Biochemist: The target is a CdiI immunity protein domain-containing protein from Actinomycetes: MTADPRAELLAVFDDLRALLSQPDNDFSWSSWFGADDALAEVDEISAAIRAARTAADLPKFEIRSLFVPTGPVQEVSLSSGWGARFLTLADRCDAALEATS

The starting design is a 92-residue minibinder: NPIVTRVHARILQLAAEAARVGTLAAEVQMIKDAIDVIEDGIEEAEDEIGVETDGEDLADHQQALADLQDYELVYRWRLRKYEAAYAEELAQ

The two are predicted to dock like this:
């Protein structure tokens, strides 16, 4: 397990940001209005992760809500063809969140 | 493709109901029900492929089938993870 789950969460969100930045993503089935909307939410959550001083400060509800089954990341990944990468990100995210508890 | 669109809309309805209940058990059941919806869509796409004679419409149905098969793989992976979490919850 990593020595710093916050650092792992930030790494997951960096990788997610890169995937959502790809020009060929299809956002039409997501709650996001497009790439700018998706990146704004990812950046807001990343900033909250960086600002957290303790595990209790982490924006865990917002993180989990992003990655739930039928959530916006899963749906964009399926409509955009990177479902396998999504599964890897979701597993990493879950592991990091578990390490904080 | 209208098959994929209907599958997606149905899954969103199931997800909204599961979110209202808010338990891990409801989430697991929602994923199982979503897989059933996807499998029904796969069967429908296979049926359309079997009777379609227009080349462009055939290719569209074949793409829908491939998309639904990818959907099922993702949902089955998520199901295994969520079932394991629920089984652990019951053991405690």
């Amino acid at each position: 397990m990593t020595a710093d789950p916050r650092a792992e969460l930030l790494a997951v969100f960096d990788d997610l940001r890169a995937l959502l930045s790809q020009p060929d993503n299809d956002f039409s089935w997501s709650s996001w209005f497009g790439a700018d909307d998706a990146l704004a939410e990812v950046d807001e959550i990343s900033a909250a992760i960086r600002a957290a001083r303790t595990a209790a400060d982490l924006p865990k509800f917002e993180i989990r809500s992003l990655f739930v089954p039928t959530g916006p990341v899963q749906e964009v990944s399926l409509s955009s063809g990177w479902g396998a990468r999504f599964l890897t990100l979701a597993d990493r995210c879950d592991a990091a969140l578990e390490a904080t508890s | 493709n209208p098959i994929v669109t209907r599958v997606h809309a149905r899954i969103l309805q199931l997800a909204a109901e599961a979110a209202r209940v808010g338990t891990l058990a409801a989430e697991v059941q929602m994923i199982k029900d979503a897989i059933d919806v996807i499998e029904d869509g796969i069967e429908e796409a296979e049926d359309e492929i079997g009777v379609e004679t227009d080349g462009e419409d055939l290719a569209d149905h074949q793409q829908a089938l491939a998309d639904l098969q990818d959907y099922e793989l993702v949902y089955r992976w998520r199901l295994r993870k969520y079932e394991a979490a629920y089984a652990e919850e019951l053991a405690q």

Where do they meet?

Structural biologist: Binder helix 3 lies against target Gln74, Leu78, Gly83, Phe86 and Leu87, reaching Asp91. Helices 1 and 2 meet the target's loops at Trp29, Pro69 and Thr70. All structures and outcomes here are computed, not measured.

Biochemist: What does V4A+I31V do?

Structural biologist: Predicted affinity falls. In the starting design, our parent, Val4 touches target Trp29 and Ile31 touches target Pro69. Shortening both probably costs hydrophobic packing, but the variant has no reliable docked structure, and neither mutation can be singled out.

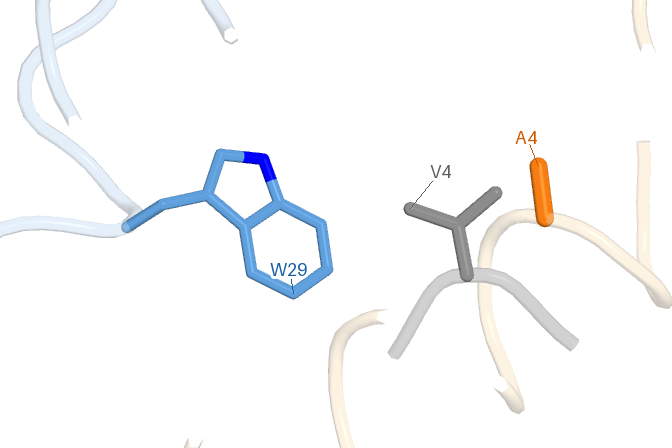
V4A beside target Trp29, with the old side chain gray, the new one orange and target residues blue. The close-ups each come from a single predicted structure, whose polar contacts are dashed; the description keeps to bonds found in a majority of the models.

Biochemist: And R78K?

Structural biologist: The modelled interface deteriorates sharply. Binder Arg78 hydrogen-bonds to target Gln74 and the Phe67 backbone while lying against Pro69, Phe86 and Leu87. Lysine keeps the charge but presumably cannot replace the flat, hydrogen-bonding guanidinium group; its placement is uncertain.

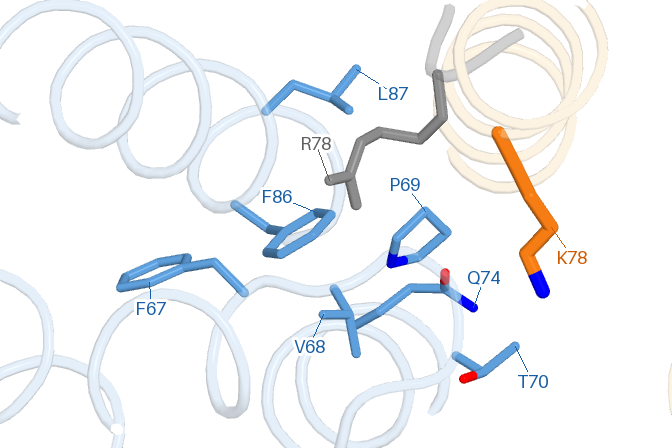
R78K among target Phe67, Pro69, Gln74, Phe86 and Leu87.

Biochemist: What about A15L?

Structural biologist: Predicted binding is greatly reduced. Binder Ala15 sits against target Thr70, where leucine may be too bulky, though no dependable complex emerges to confirm this.

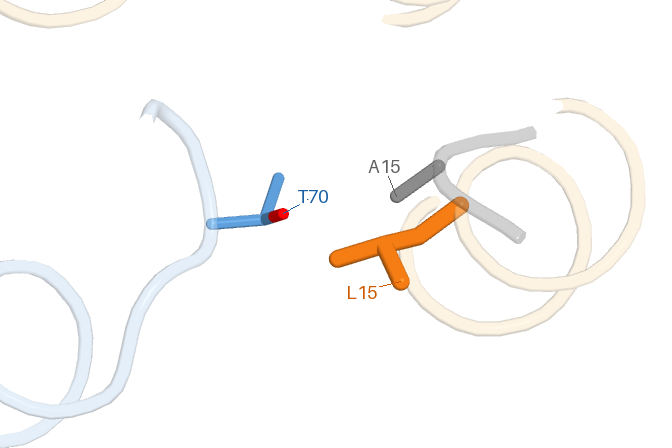
A15L beside target Thr70.

Biochemist: How does R78W fare?

Structural biologist: Predicted affinity rises, and this becomes the parent. Binder Trp78 keeps the hydrogen bond to target Gln74 and packs against Phe67, Val68, Pro69 and Phe86, giving up Leu87 and the backbone bond. Its indole seems to suit this largely nonpolar patch while still supplying a donor. Elsewhere, binder Leu12 replaces Ala15, Met30 and Tyr75 against target Thr70, and binder Leu73 reaches target Ala84 and Leu87.

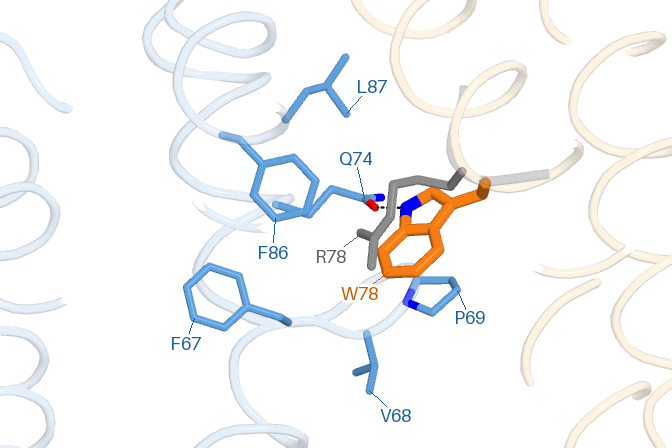
R78W among target Phe67, Val68, Pro69, Gln74 and Phe86.

Biochemist: What happens with H8M?

Structural biologist: It is disfavored by the calculation. Methionine still touches target Trp29 but cannot make histidine's hydrogen bond to target Glu75. That loss may outweigh the new contacts of binder Thr5 and Leu12 with Trp29.

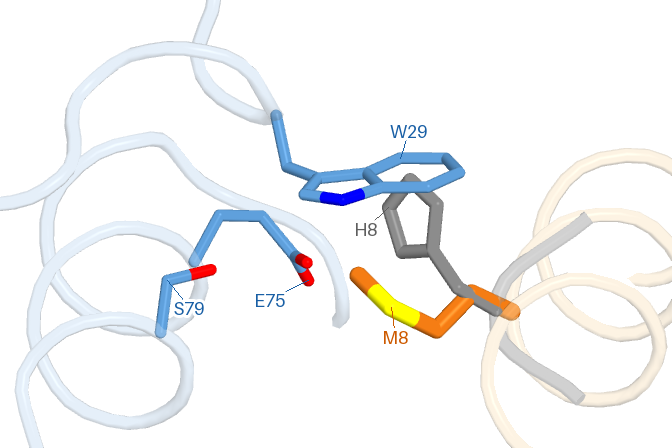
H8M near target Trp29 and Glu75.

Biochemist: And W77R?

Structural biologist: Predicted affinity falls. Binder Trp77 covers target Leu87, Ala90 and Asp91 and hydrogen-bonds to Asp91. Arginine forms salt bridges with target Asp91 and Asp94, yet binder Leu73 and Val74 lose some packing. The charge pairs apparently cannot make up for an aromatic ring and the fit around it.

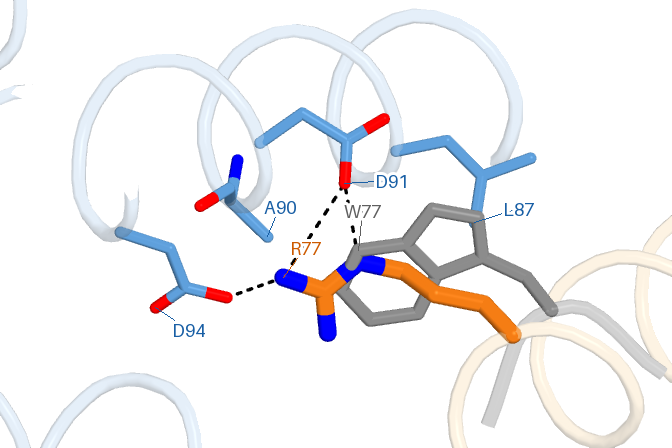
W77R near target Leu87, Ala90, Asp91 and Asp94.

Biochemist: What about L12M+W77Y?

Structural biologist: The modelled interface improves greatly, and both mutations carry forward. Binder Met12 still touches target Thr70, while Tyr77 retains tryptophan's partners, including the hydrogen bond to target Asp91. Binder Thr5 gains contact with target Trp29. Such similar contacts hardly explain the size of the gain, and neither mutation can take sole credit.

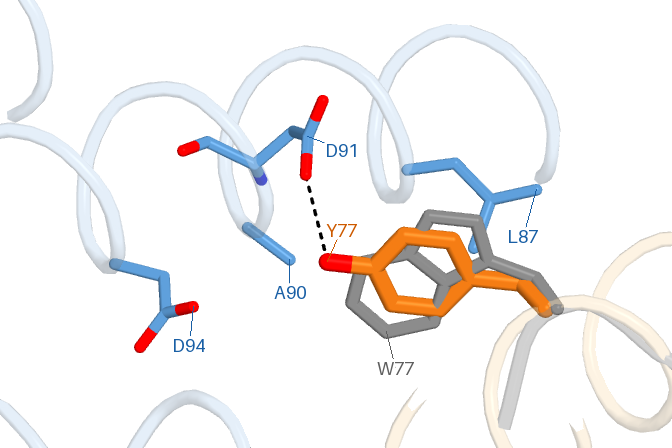
W77Y near target Leu87, Ala90, Asp91 and Asp94.

Biochemist: What does I31F do?

Structural biologist: Predicted binding is improved, making this the parent. Binder Ile31 has no persistent target contact in the previous parent, whereas phenylalanine reaches target Pro69. Aromatic rings pack well on proline, which plausibly offsets binder Tyr77 losing target Ala90 and binder Trp78 losing target Phe67.

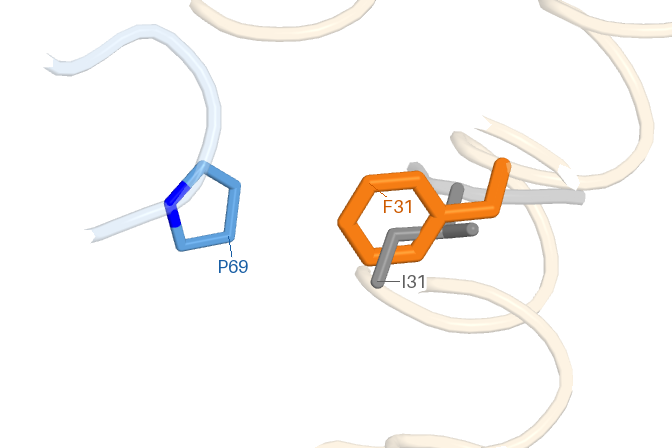
I31F beside target Pro69.

Biochemist: And Y71I+Y82E?

Structural biologist: The modelled interface deteriorates. Binder Ile71 keeps target Leu78 and adds Trp29, but Glu82 loses tyrosine's contact with target Pro69. Removing that ring may be the cost, although the two mutations are not separated.

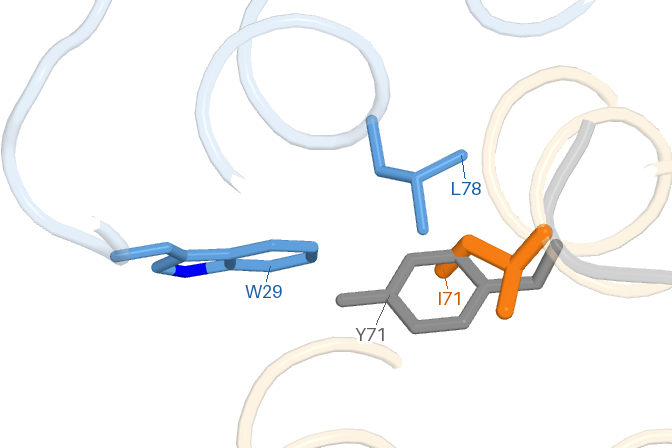
Y71I near target Trp29 and Leu78.

Biochemist: How about Y71W+V74S?

Structural biologist: Predicted affinity falls steeply, and the binder cannot be placed with confidence. In the parent, Tyr71 touches target Leu78, and Val74 nestles among target Gln74, Leu78, Gly83, Phe86 and Leu87. Serine would put a hydroxyl in that mostly nonpolar hollow, and tryptophan might crowd its edge.

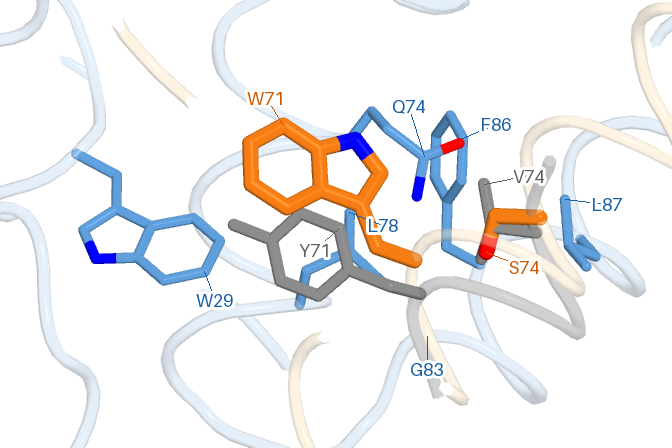
Y71W+V74S with target Trp29, Gln74, Leu78, Phe86 and Leu87.

Biochemist: What comes of H8P+L73Y?

Structural biologist: It is strongly disfavored by the calculation. Binder Pro8 still meets target Trp29, and Tyr73 still meets target Ala84 and Leu87. However, binder Val4, Met12 and Val74 lose target Trp29, Thr70 and Phe86, respectively. Proline may distort helix 1, though the larger tyrosine could contribute.

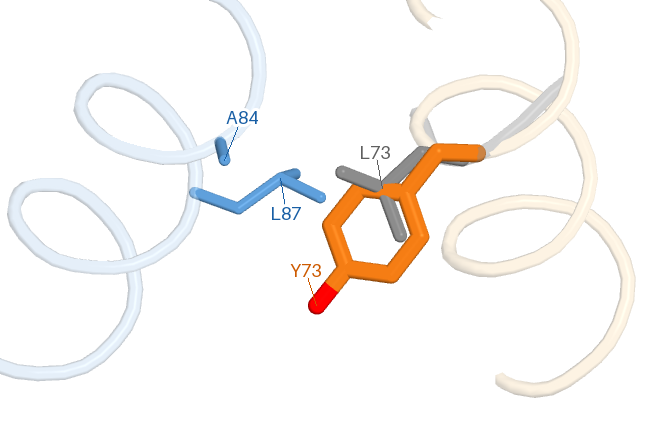
L73Y beside target Ala84 and Leu87.

Biochemist: And Y71W+V74H?

Structural biologist: Predicted binding is sharply reduced, with no trustworthy arrangement of the complex. Both mutations enlarge binder residues that touch target Leu78, so crowding is plausible, as is a penalty for burying polar histidine.

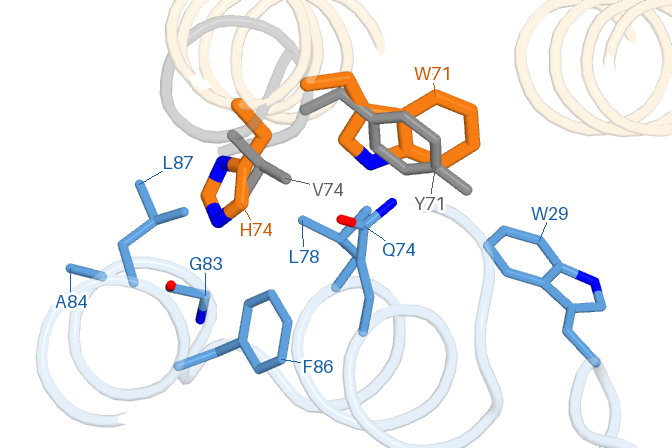
Y71W+V74H with target Trp29, Gln74, Leu78, Phe86 and Leu87.

Biochemist: What about Y71H+W78M?

Structural biologist: The modelled interface deteriorates markedly. Binder His71 keeps target Leu78 and adds Trp29. Binder Met78 retains target Pro69 and Phe86 but loses Val68 and the hydrogen bond to Gln74. That fits a preference for a flat donor at position 78, though His71 may share the blame.

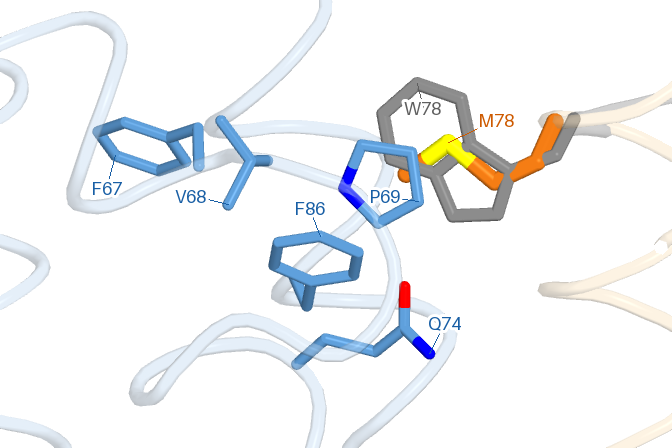
W78M among target Val68, Pro69, Gln74 and Phe86.

Biochemist: How does Y75E fare?

Structural biologist: Predicted binding is essentially unchanged, so the parent stays. Tyrosine's hydrogen bond to target Gln74 gives way to a glancing contact. Either that bond matters little, or new contacts compensate: binder Asp70 bonds to the backbone of target Ala84, and binder Tyr71 reaches target Trp29.

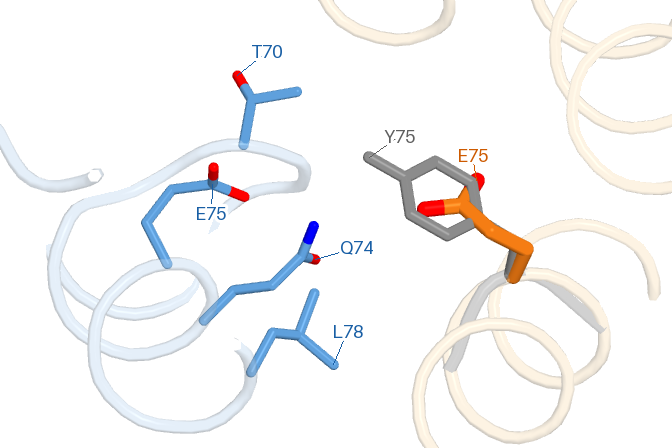
Y75E near target Thr70, Gln74, Glu75 and Leu78.

Biochemist: And V74F?

Structural biologist: Predicted affinity falls substantially. Phenylalanine touches the same target residues as valine, but binder Asp70 loses target Leu78 and its bond to the Gly83 backbone, and binder Leu73 loses target Ala84. The ring probably props this stretch of helix 3 away from the surface.

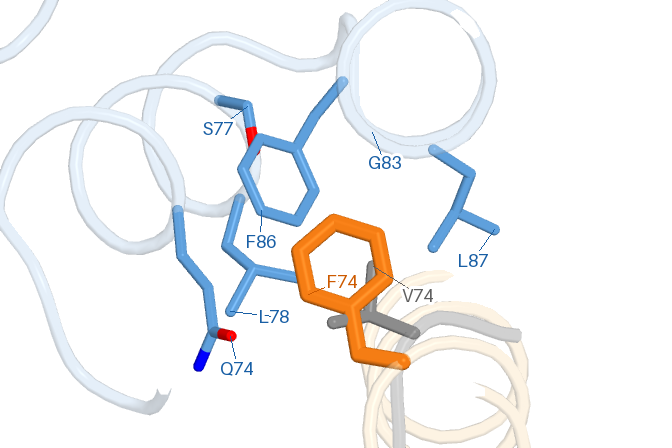
V74F among target Gln74, Leu78, Gly83, Phe86 and Leu87.

Biochemist: What does V74H do alone?

Structural biologist: It is heavily disfavored by the calculation. Histidine keeps valine's neighbours and adds hydrogen bonds to target Gln74 and the Gly83 backbone, yet binder Asp70 again loses its hold. Extra bonds apparently cannot rescue an oversized side chain here.

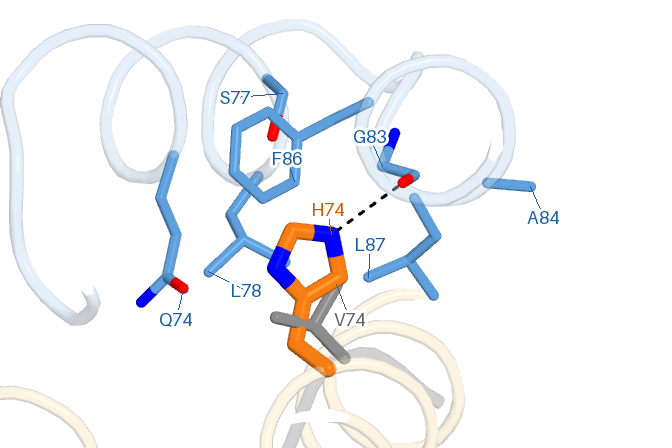
V74H among target Gln74, Leu78, Gly83, Phe86 and Leu87.

Biochemist: What about D70P?

Structural biologist: Predicted binding is reduced. Binder Asp70 rests on target Leu78 and hydrogen-bonds to the Gly83 backbone. Proline only grazes Leu78, loses the bond and may strain helix 3.

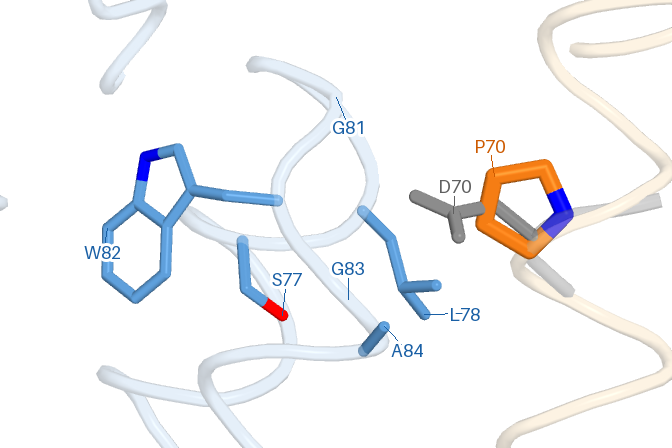
D70P near target Leu78, Gly83 and Ala84.

Biochemist: Which design comes out best overall?

Structural biologist: The one carrying L12M+I31F+W77Y+R78W, whose modelled interface is confident and greatly improved over the start: NPIVTRVHARIMQLAAEAARVGTLAAEVQMFKDAIDVIEDGIEEAEDEIGVETDGEDLADHQQALADLQDYELVYRYWLRKYEAAYAEELAQ

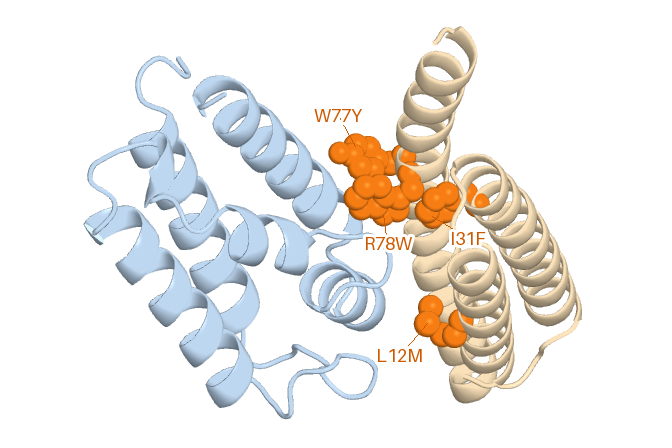
The final complex, with the target pale blue, the binder pale orange and the side chains of L12M+I31F+W77Y+R78W as orange spheres.

Biochemist: So what does this target want from a binder?

Structural biologist: The predictions favor a closely seated helix 3, with small, nonpolar Val74 between target Leu78, Phe86 and Leu87, and Asp70 bonding to the backbone of target Gly83. Binder position 78 suits a broad, flat donor, tryptophan being the best tried, that covers target Pro69 and bonds to Gln74. Position 77 suits an aromatic residue that bonds to target Asp91, with Tyr77 favored in combination with Met12. Around the target's loops, the predictions favor binder Phe31, and possibly Tyr82, on Pro69, and binder His8 on Trp29. Binder position 75 tolerates glutamate.

They disfavor bulk at binder position 74 and, in the starting design, at 15, as well as lysine at 78, arginine at 77 and proline in the contacting helices. Added salt bridges or hydrogen bonds do not appear to pay when the neighbouring packing is lost.